Side-chain substitutions in a minibinder against a Leptospira DUF3805 protein

The starting design is a 72-residue helical minibinder that lays its third helix across the strands of a DUF3805 domain-containing protein from Leptospira. All structures and binding outcomes here come from computational prediction, and none has been measured.

Target: MTKPMYKQFRSPQGWYSFLFPVNWEQMVVEEIPAFFHPDGGGALQVYAFESKLEHFDIDKELENYLKIHEIDYDPEKVAEFENNEGSSIRACEFMRDDRVWMVYMVANKEKMILLTYNSDEEIGDELFQQLTNIISSVRILN

Starting binder: SADELREALEALVRRVRAGEISPREALRQGRRLLDEALEEAPDDEEEQRSAGMVLYKFLAEFVDEFRDERRQ

The predicted pose of the binder on its target:
Amino acid sequence: MTKPMYKQFRSPQGWYSFLFPVNWEQMVVEEIPAFFHPDGGGALQVYAFESKLEHFDIDKELENYLKIHEIDYDPEKVAEFENNEGSSIRACEFMRDDRVWMVYMVANKEKMILLTYNSDEEIGDELFQQLTNIISSVRILN
Amino acid sequence: SADELREALEALVRRVRAGEISPREALRQGRRLLDEALEEAPDDEEEQRSAGMVLYKFLAEFVDEFRDERRQ
Repeated sequence: MTKPMYKQFRSPQGWYSFLFPVNWEQMVVEEIPAFFHPDGGGALQVYAFESKLEHFDIDKELENYLKIHEIDYDPEKVAEFENNEGSSIRACEFMRDDRVWMVYMVANKEKMILLTYNSDEEIGDELFQQLTNIISSVRILN
Repeated sequence: SADELREALEALVRRVRAGEISPREALRQGRRLLDEALEEAPDDEEEQRSAGMVLYKFLAEFVDEFRDERRQ
């Protein structure tokens, strides 16, 4: 039995790409791409922003997003990474209304990609590894 | 304002839950509300992103309904 293979998604605007498992179902809702885990219990949704004036302050952006969910920002609970192209990555999770939320932000000076996964089930090790693989593969296209 | 946008989007959520409109129609209305809010504050990128993120929270909360719509 082969490991799940990954295939590329490239945003319609050409702003970003990432790899996702071929057995996930893809759906576009009002121009917002969504990717569903085959066992159910959630979807990855992807949103993109462009800054024409300044660099993104990714920590401030994450804090603002969490505020909309009424979640206090706690930097000790936020994972920080950079990818091979120098984009900043922030990741955190929270529980709200019996749902798990995984929130990822990937940004460079011109664009920020917000990826969210929410589920009424706990995130198992396989799904967590797949999400990590997806996020690690995000490339902002200039 | 961002507070006014949040309140309008929450009203759309209540209408979806009451069965008065579909999640897709609520998204269409929410996008129109976002566009209007951005026109009122076109020079404030931070306000624009905050408004967009409110819409995206709204969209993500309906992920199960989108899955259910597909199955039906």

Binder M53, Y56 and L59 sit mid-interface, around target Y47 and F49. At one end of helix 3, binder E45 and R49 reach target S51 and E61, respectively. At the other, binder V63, F66, R67 and R70 cover target M27, V29 and F36. Helix 2 adds contacts at target E30 and E31. Each round is compared with the parent sequence, meaning the best design so far.

1. Variant R24E/K57G is predicted to bind about as well as the parent sequence, which stays. Binder R24 only grazes the target to begin with, while glycine at 57 gives up the lysine's packing against target I68 and H69. Neither original side chain seems essential.

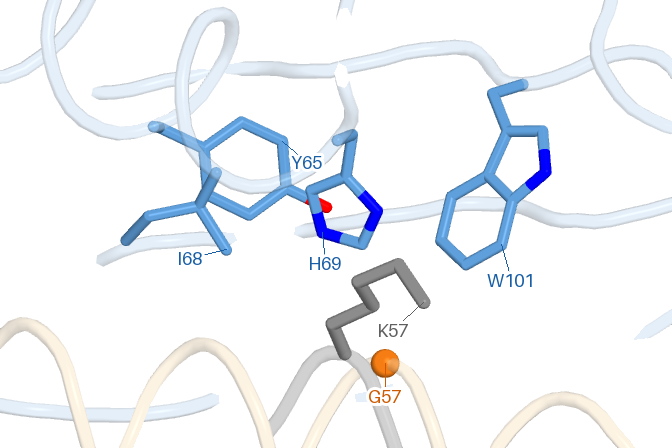
K57G beside target I68 and H69, with the old side chain gray, the new one orange and target residues blue. The close-ups each come from a single predicted structure, whose polar contacts are dashed; a bond that most other predictions lack is treated as absent in the text.

2. With E45Y/S50E, the modelled complex forms about as readily, so the pair is not kept. Binder Y45 trades hydrogen bonds to target S51 and K52 for one to the backbone of target E50. The new glutamate at binder position 50 bonds to target N64 but sits near the like charge of target E61, so gains and costs may cancel.

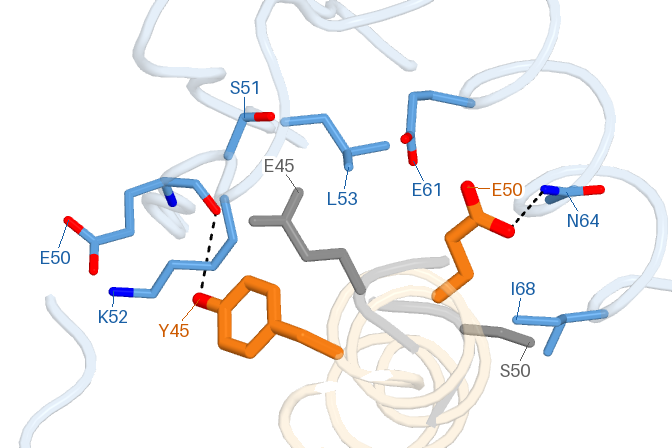
E45Y/S50E with target E50, S51, K52, E61 and N64.

3. The predicted binding verdict on L59V/F66L is greatly improved, and this becomes the parent sequence. Binder V59 keeps target I32 and exchanges Y47 for V29, while binder L66 touches target M27 as well as V29. Binder Y56 also gains hydrogen bonding to target Q45. Smaller aliphatic groups may seat the helix better on these strands, though neither substitution can be credited alone.

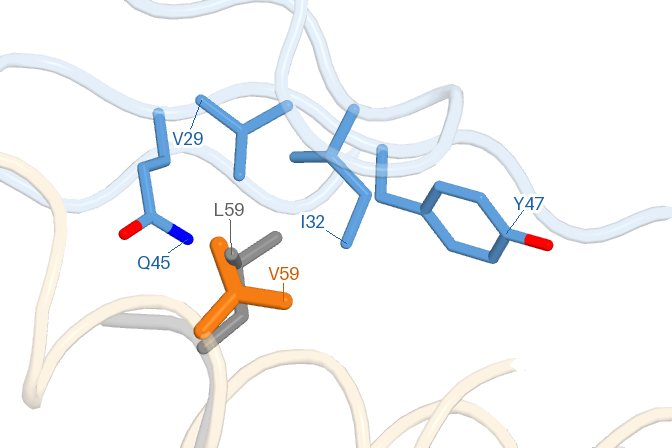
L59V among target V29, I32, Q45 and Y47.

4. Variant L66S behaves as a severely compromised binder in the prediction and is dropped. Leucine covers target M27 and V29, which a small polar serine presumably cannot do. The variant cannot be placed reliably on the target, so its contacts are unknown.

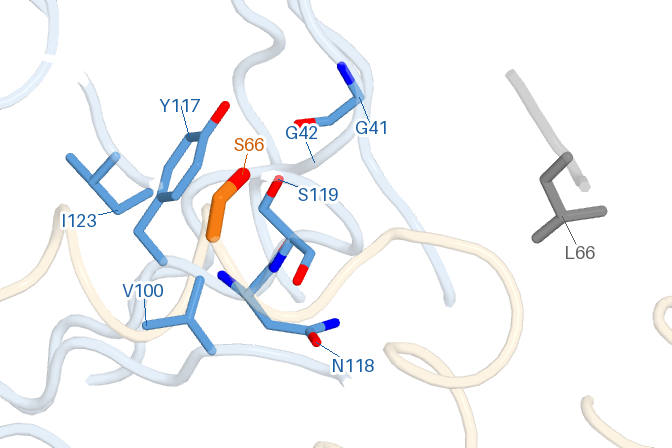
L66S laid onto the earlier design's pose, with target G41, G42, V100 and N118 drawn.

5. With R49P, the complex is predicted to form far less readily, and the parent sequence stands. Arginine packs against target F49 and F56 and pairs with E61, whereas proline contacts target I68 instead. Binder E45 also loses its bonds to target S51 and K52. Proline lacks a backbone NH and probably distorts this end of the helix.

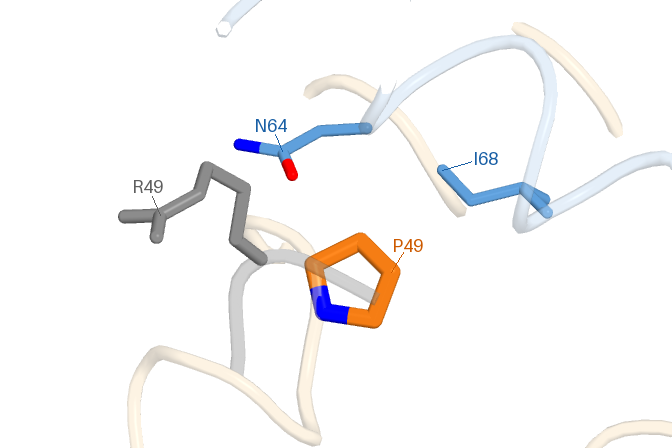
R49P near target N64 and I68, with the old binder laid onto the new pose.

6. Predicted binding worsens with L27H/R67Y, so both are left behind. Binder H27 keeps target V29 but loses E30, and binder Y67 adds target G40 to the existing F36 contact. Hydrogen bonds to target E30, Q45 and Q26 disappear elsewhere, which may explain the decline, and either substitution could be responsible.

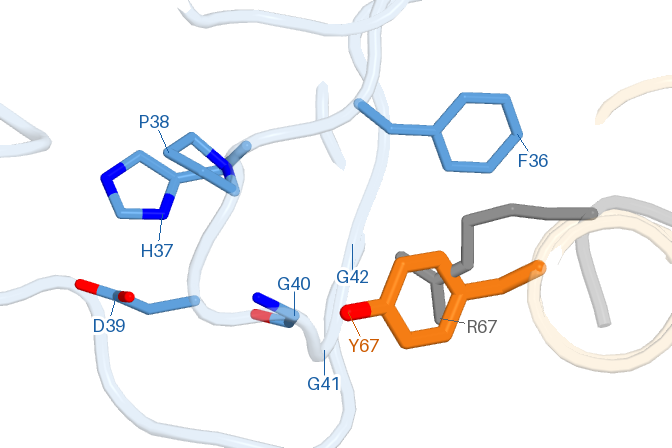
R67Y beside target F36 and the loop from H37 to G42.

7. Variant Y56F is modelled as equivalent to the parent sequence, and tyrosine stays. Phenylalanine fills the same site, lined by target I32, Y47, Y65 and L114, without tyrosine's hydrogen bonds to target Q45 and T116. That suggests the ring's packing matters more than its hydroxyl.

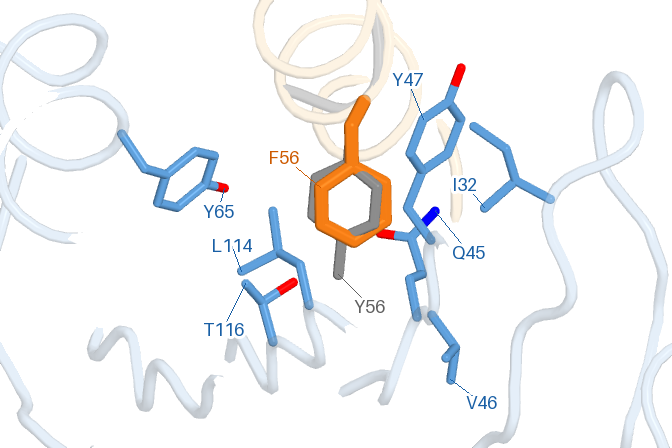
Y56F among target I32, Q45, Y47, Y65, L114 and T116.

8. After V63Q/D64F, the computed complex forms about as readily, and nothing is carried forward. Binder Q63 keeps target F36 and gains hydrogen bonds to Q45 and N118. Binder F64 replaces a salt bridge to target R99 with packing against F36 and G41 through A43. This patch appears to accept either arrangement of polar and nonpolar groups.

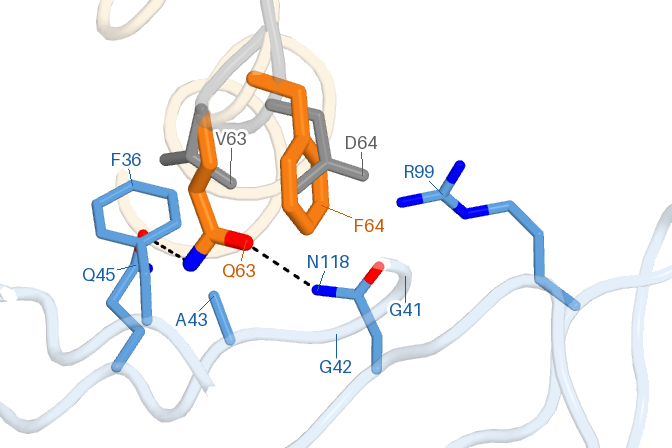
V63Q/D64F with target F36, A43, Q45, R99 and N118.

9. For M53L/A60L, predicted binding is much worse, and the pair is discarded. Binder L53 touches target F49, Y65 and I68 just as methionine does. Binder L60 still meets target W101 and packs against Q45, where alanine makes a backbone hydrogen bond. These modest contact changes do not explain so large a loss, though a branched leucine may fit poorly at either site.

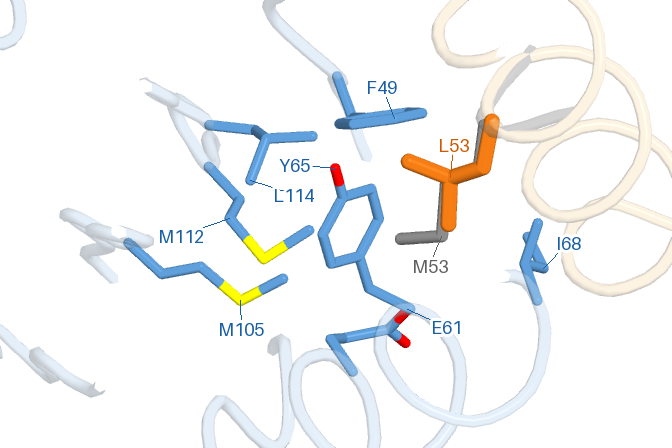
M53L among target F49, Y65 and I68.

10. Variant R49V/A60N is predicted to be an improved binder and becomes the parent sequence. Binder V49 retains target F49 and F56 without the salt bridge to E61, so that charge pair looks dispensable. Binder N60 stays against target W101 and hydrogen bonds to Q45 and Y65. A small amide plausibly suits those polar neighbours, but the two substitutions are not tested separately.

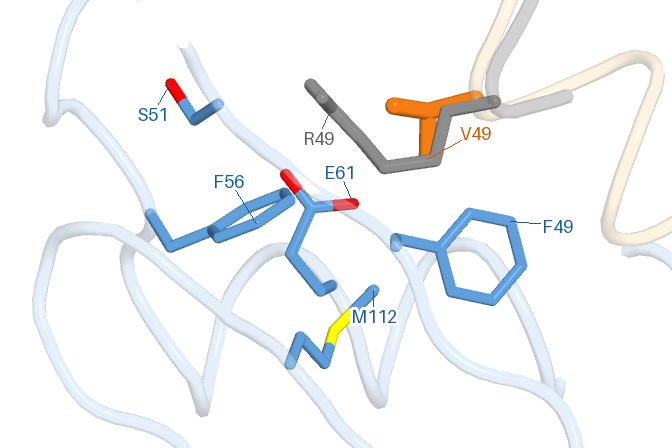
R49V beside target F49, F56 and E61.

11. With S50M/M53G, the modelled complex forms far less readily, and the parent sequence is retained. Binder M50 gains packing against target N64 and I68, but G53 only brushes target F49, Y65 and I68, where methionine sits closely. An emptied hydrophobic site and glycine's weak helix preference are both plausible causes.

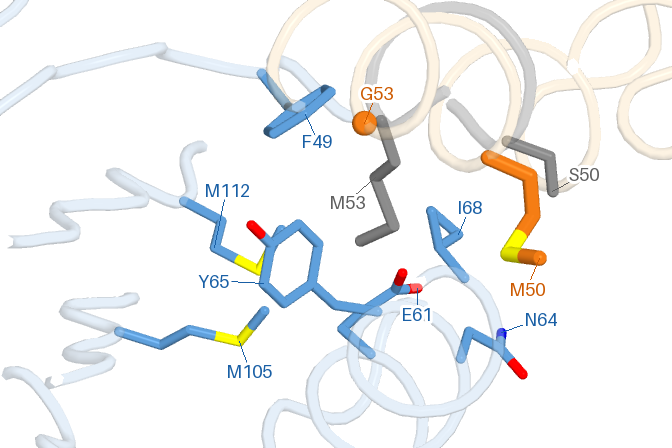
S50M/M53G with target F49, N64, Y65 and I68.

12. The computed verdict on R70Y/R71A is weaker binding, so both arginines stay. Binder Y70 keeps target M27 but loses F36 and the salt bridge to E25. Binder A71 gives up only a glancing contact with target P38. Removing positive charge near that acidic strand residue may be the cost.

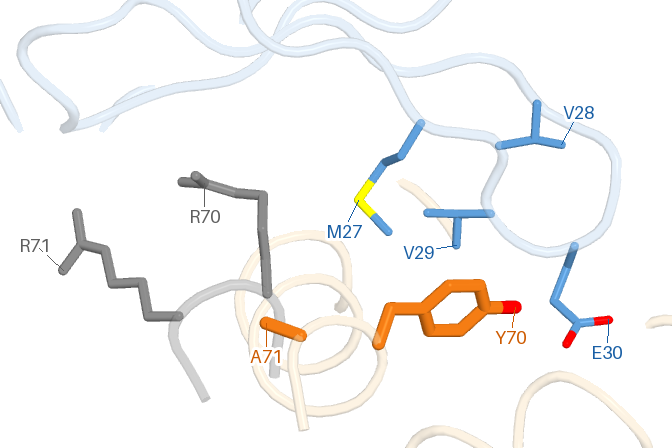
R70Y/R71A near target M27 through E30, with the old binder laid onto the new pose.

13. Variant M53W is predicted to be a much poorer binder and is set aside. Tryptophan reaches further, to target Y47, M105, M112 and L114, but hydrogen bonds from binder Y56 to target V46 and from binder N60 to target Y65 are lost. The rigid ring is probably too bulky for a site that flexible methionine can adapt to.

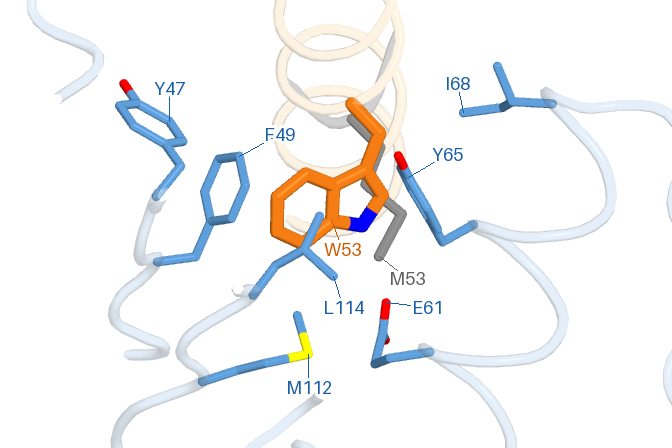
M53W among target Y47, F49, Y65, M112 and L114.

14. With E46Y/K57R, the complex is expected to form about as readily, leaving the parent sequence unchanged. Binder Y46 swaps a faint contact with target K60 for packing and a hydrogen bond at N64. Binder R57 keeps target H69, loses I68 and approaches the positive R96, which may offset any gain.

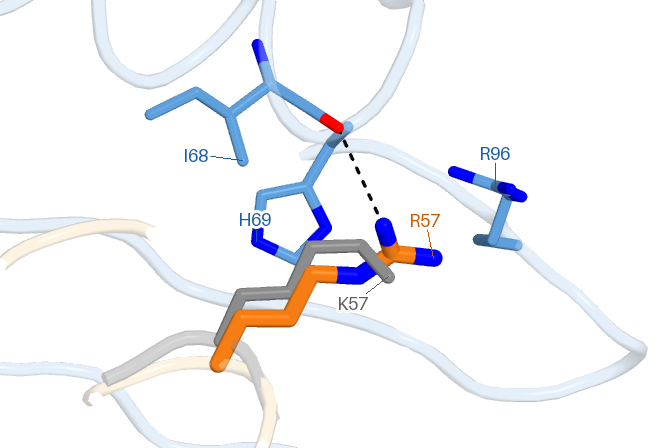
K57R with target I68, H69 and R96.

15. Predicted binding falls sharply with E45D/V63S, and neither is kept. Binder D45 still hydrogen bonds to the target loop at S51 and K52. Binder S63 bonds to target N118 but gives up valine's packing against G42 and A43. Lost bulk at 63 could matter, since the larger glutamine is tolerated in round 8, but the shorter acid at 45 may also contribute.

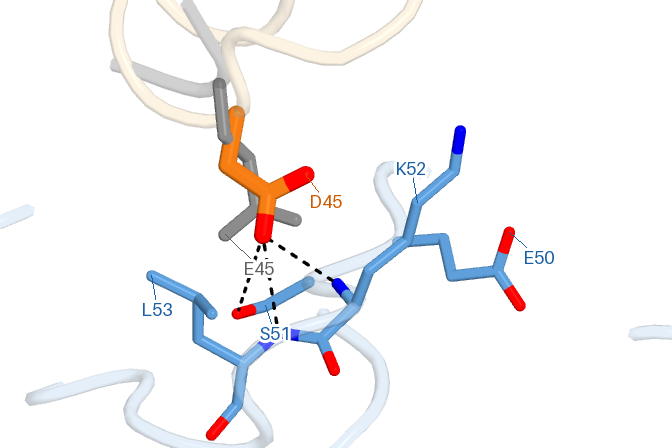
E45D beside target E50, S51, K52 and L53.

16. Variant K57V behaves as an improved binder in the prediction and becomes the parent sequence. Valine keeps target I68 and H69 and adds Y65. A compact, uncharged group seems to suit this face of the target helix, supplying packing that glycine cannot and avoiding the charge of lysine or arginine.

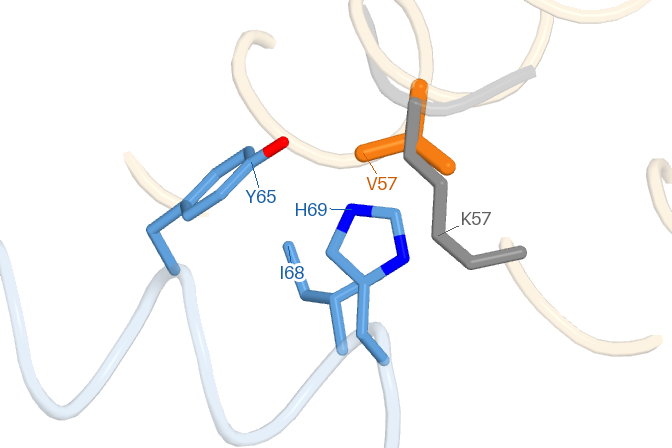
K57V against target Y65, I68 and H69.

17. With L66Y, the modelled complex forms less readily, so leucine stays. Tyrosine touches target V29 but loses M27, resembling the starting phenylalanine, and binder D64 loses its salt bridge to target R99. An aromatic ring apparently fits this strand surface less well than leucine.

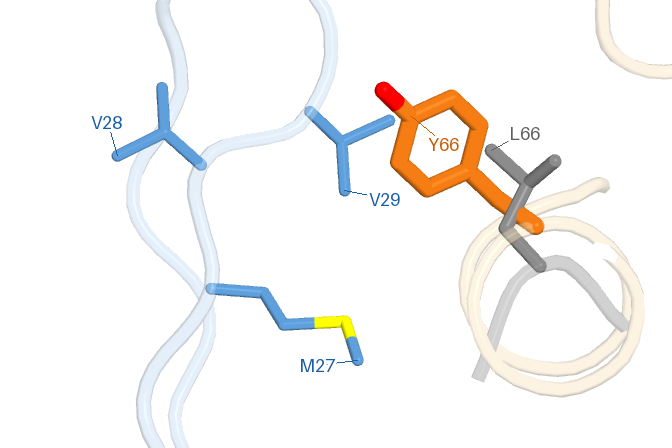
L66Y beside target M27, V28 and V29.

The best design is the one from round 16, which carries R49V/K57V/L59V/A60N/F66L. It is predicted to bind far better than the start, and its interface is modelled with confidence.

Final binder: SADELREALEALVRRVRAGEISPREALRQGRRLLDEALEEAPDDEEEQVSAGMVLYVFVNEFVDELRDERRQ

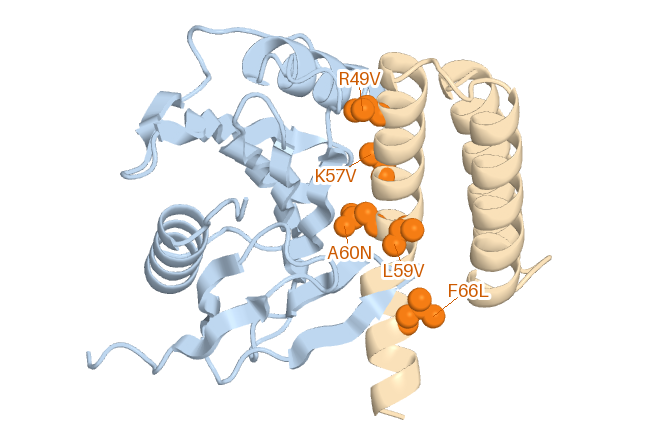
The whole final complex, with the target pale blue, the binder pale orange and side chains that differ from the start as orange spheres.

For this target, the predictions favor an intact helix 3 bearing closely fitted hydrophobic side chains. At its centre, they favor methionine at binder position 53 against target F49 and Y65, an aromatic ring at binder 56 over target Y47, and valine at binder 57 against the target helix. Leucine at binder 66 is the preferred cover for target M27 and V29. Binder V49, V59 and N60 also belong to the favored set, although each arrives with a second substitution.

Around the edges, the favored design keeps binder E45 on the target's S51 loop and binder R67, R70 and R71 near target E25 and M27. In the binder, the predictions argue most clearly against proline at 49, tryptophan at 53, and serine or tyrosine at 66. Paired substitutions also suggest caution with glycine at 53, leucine at 53 or 60, serine at 63, and removal of the C-terminal arginines.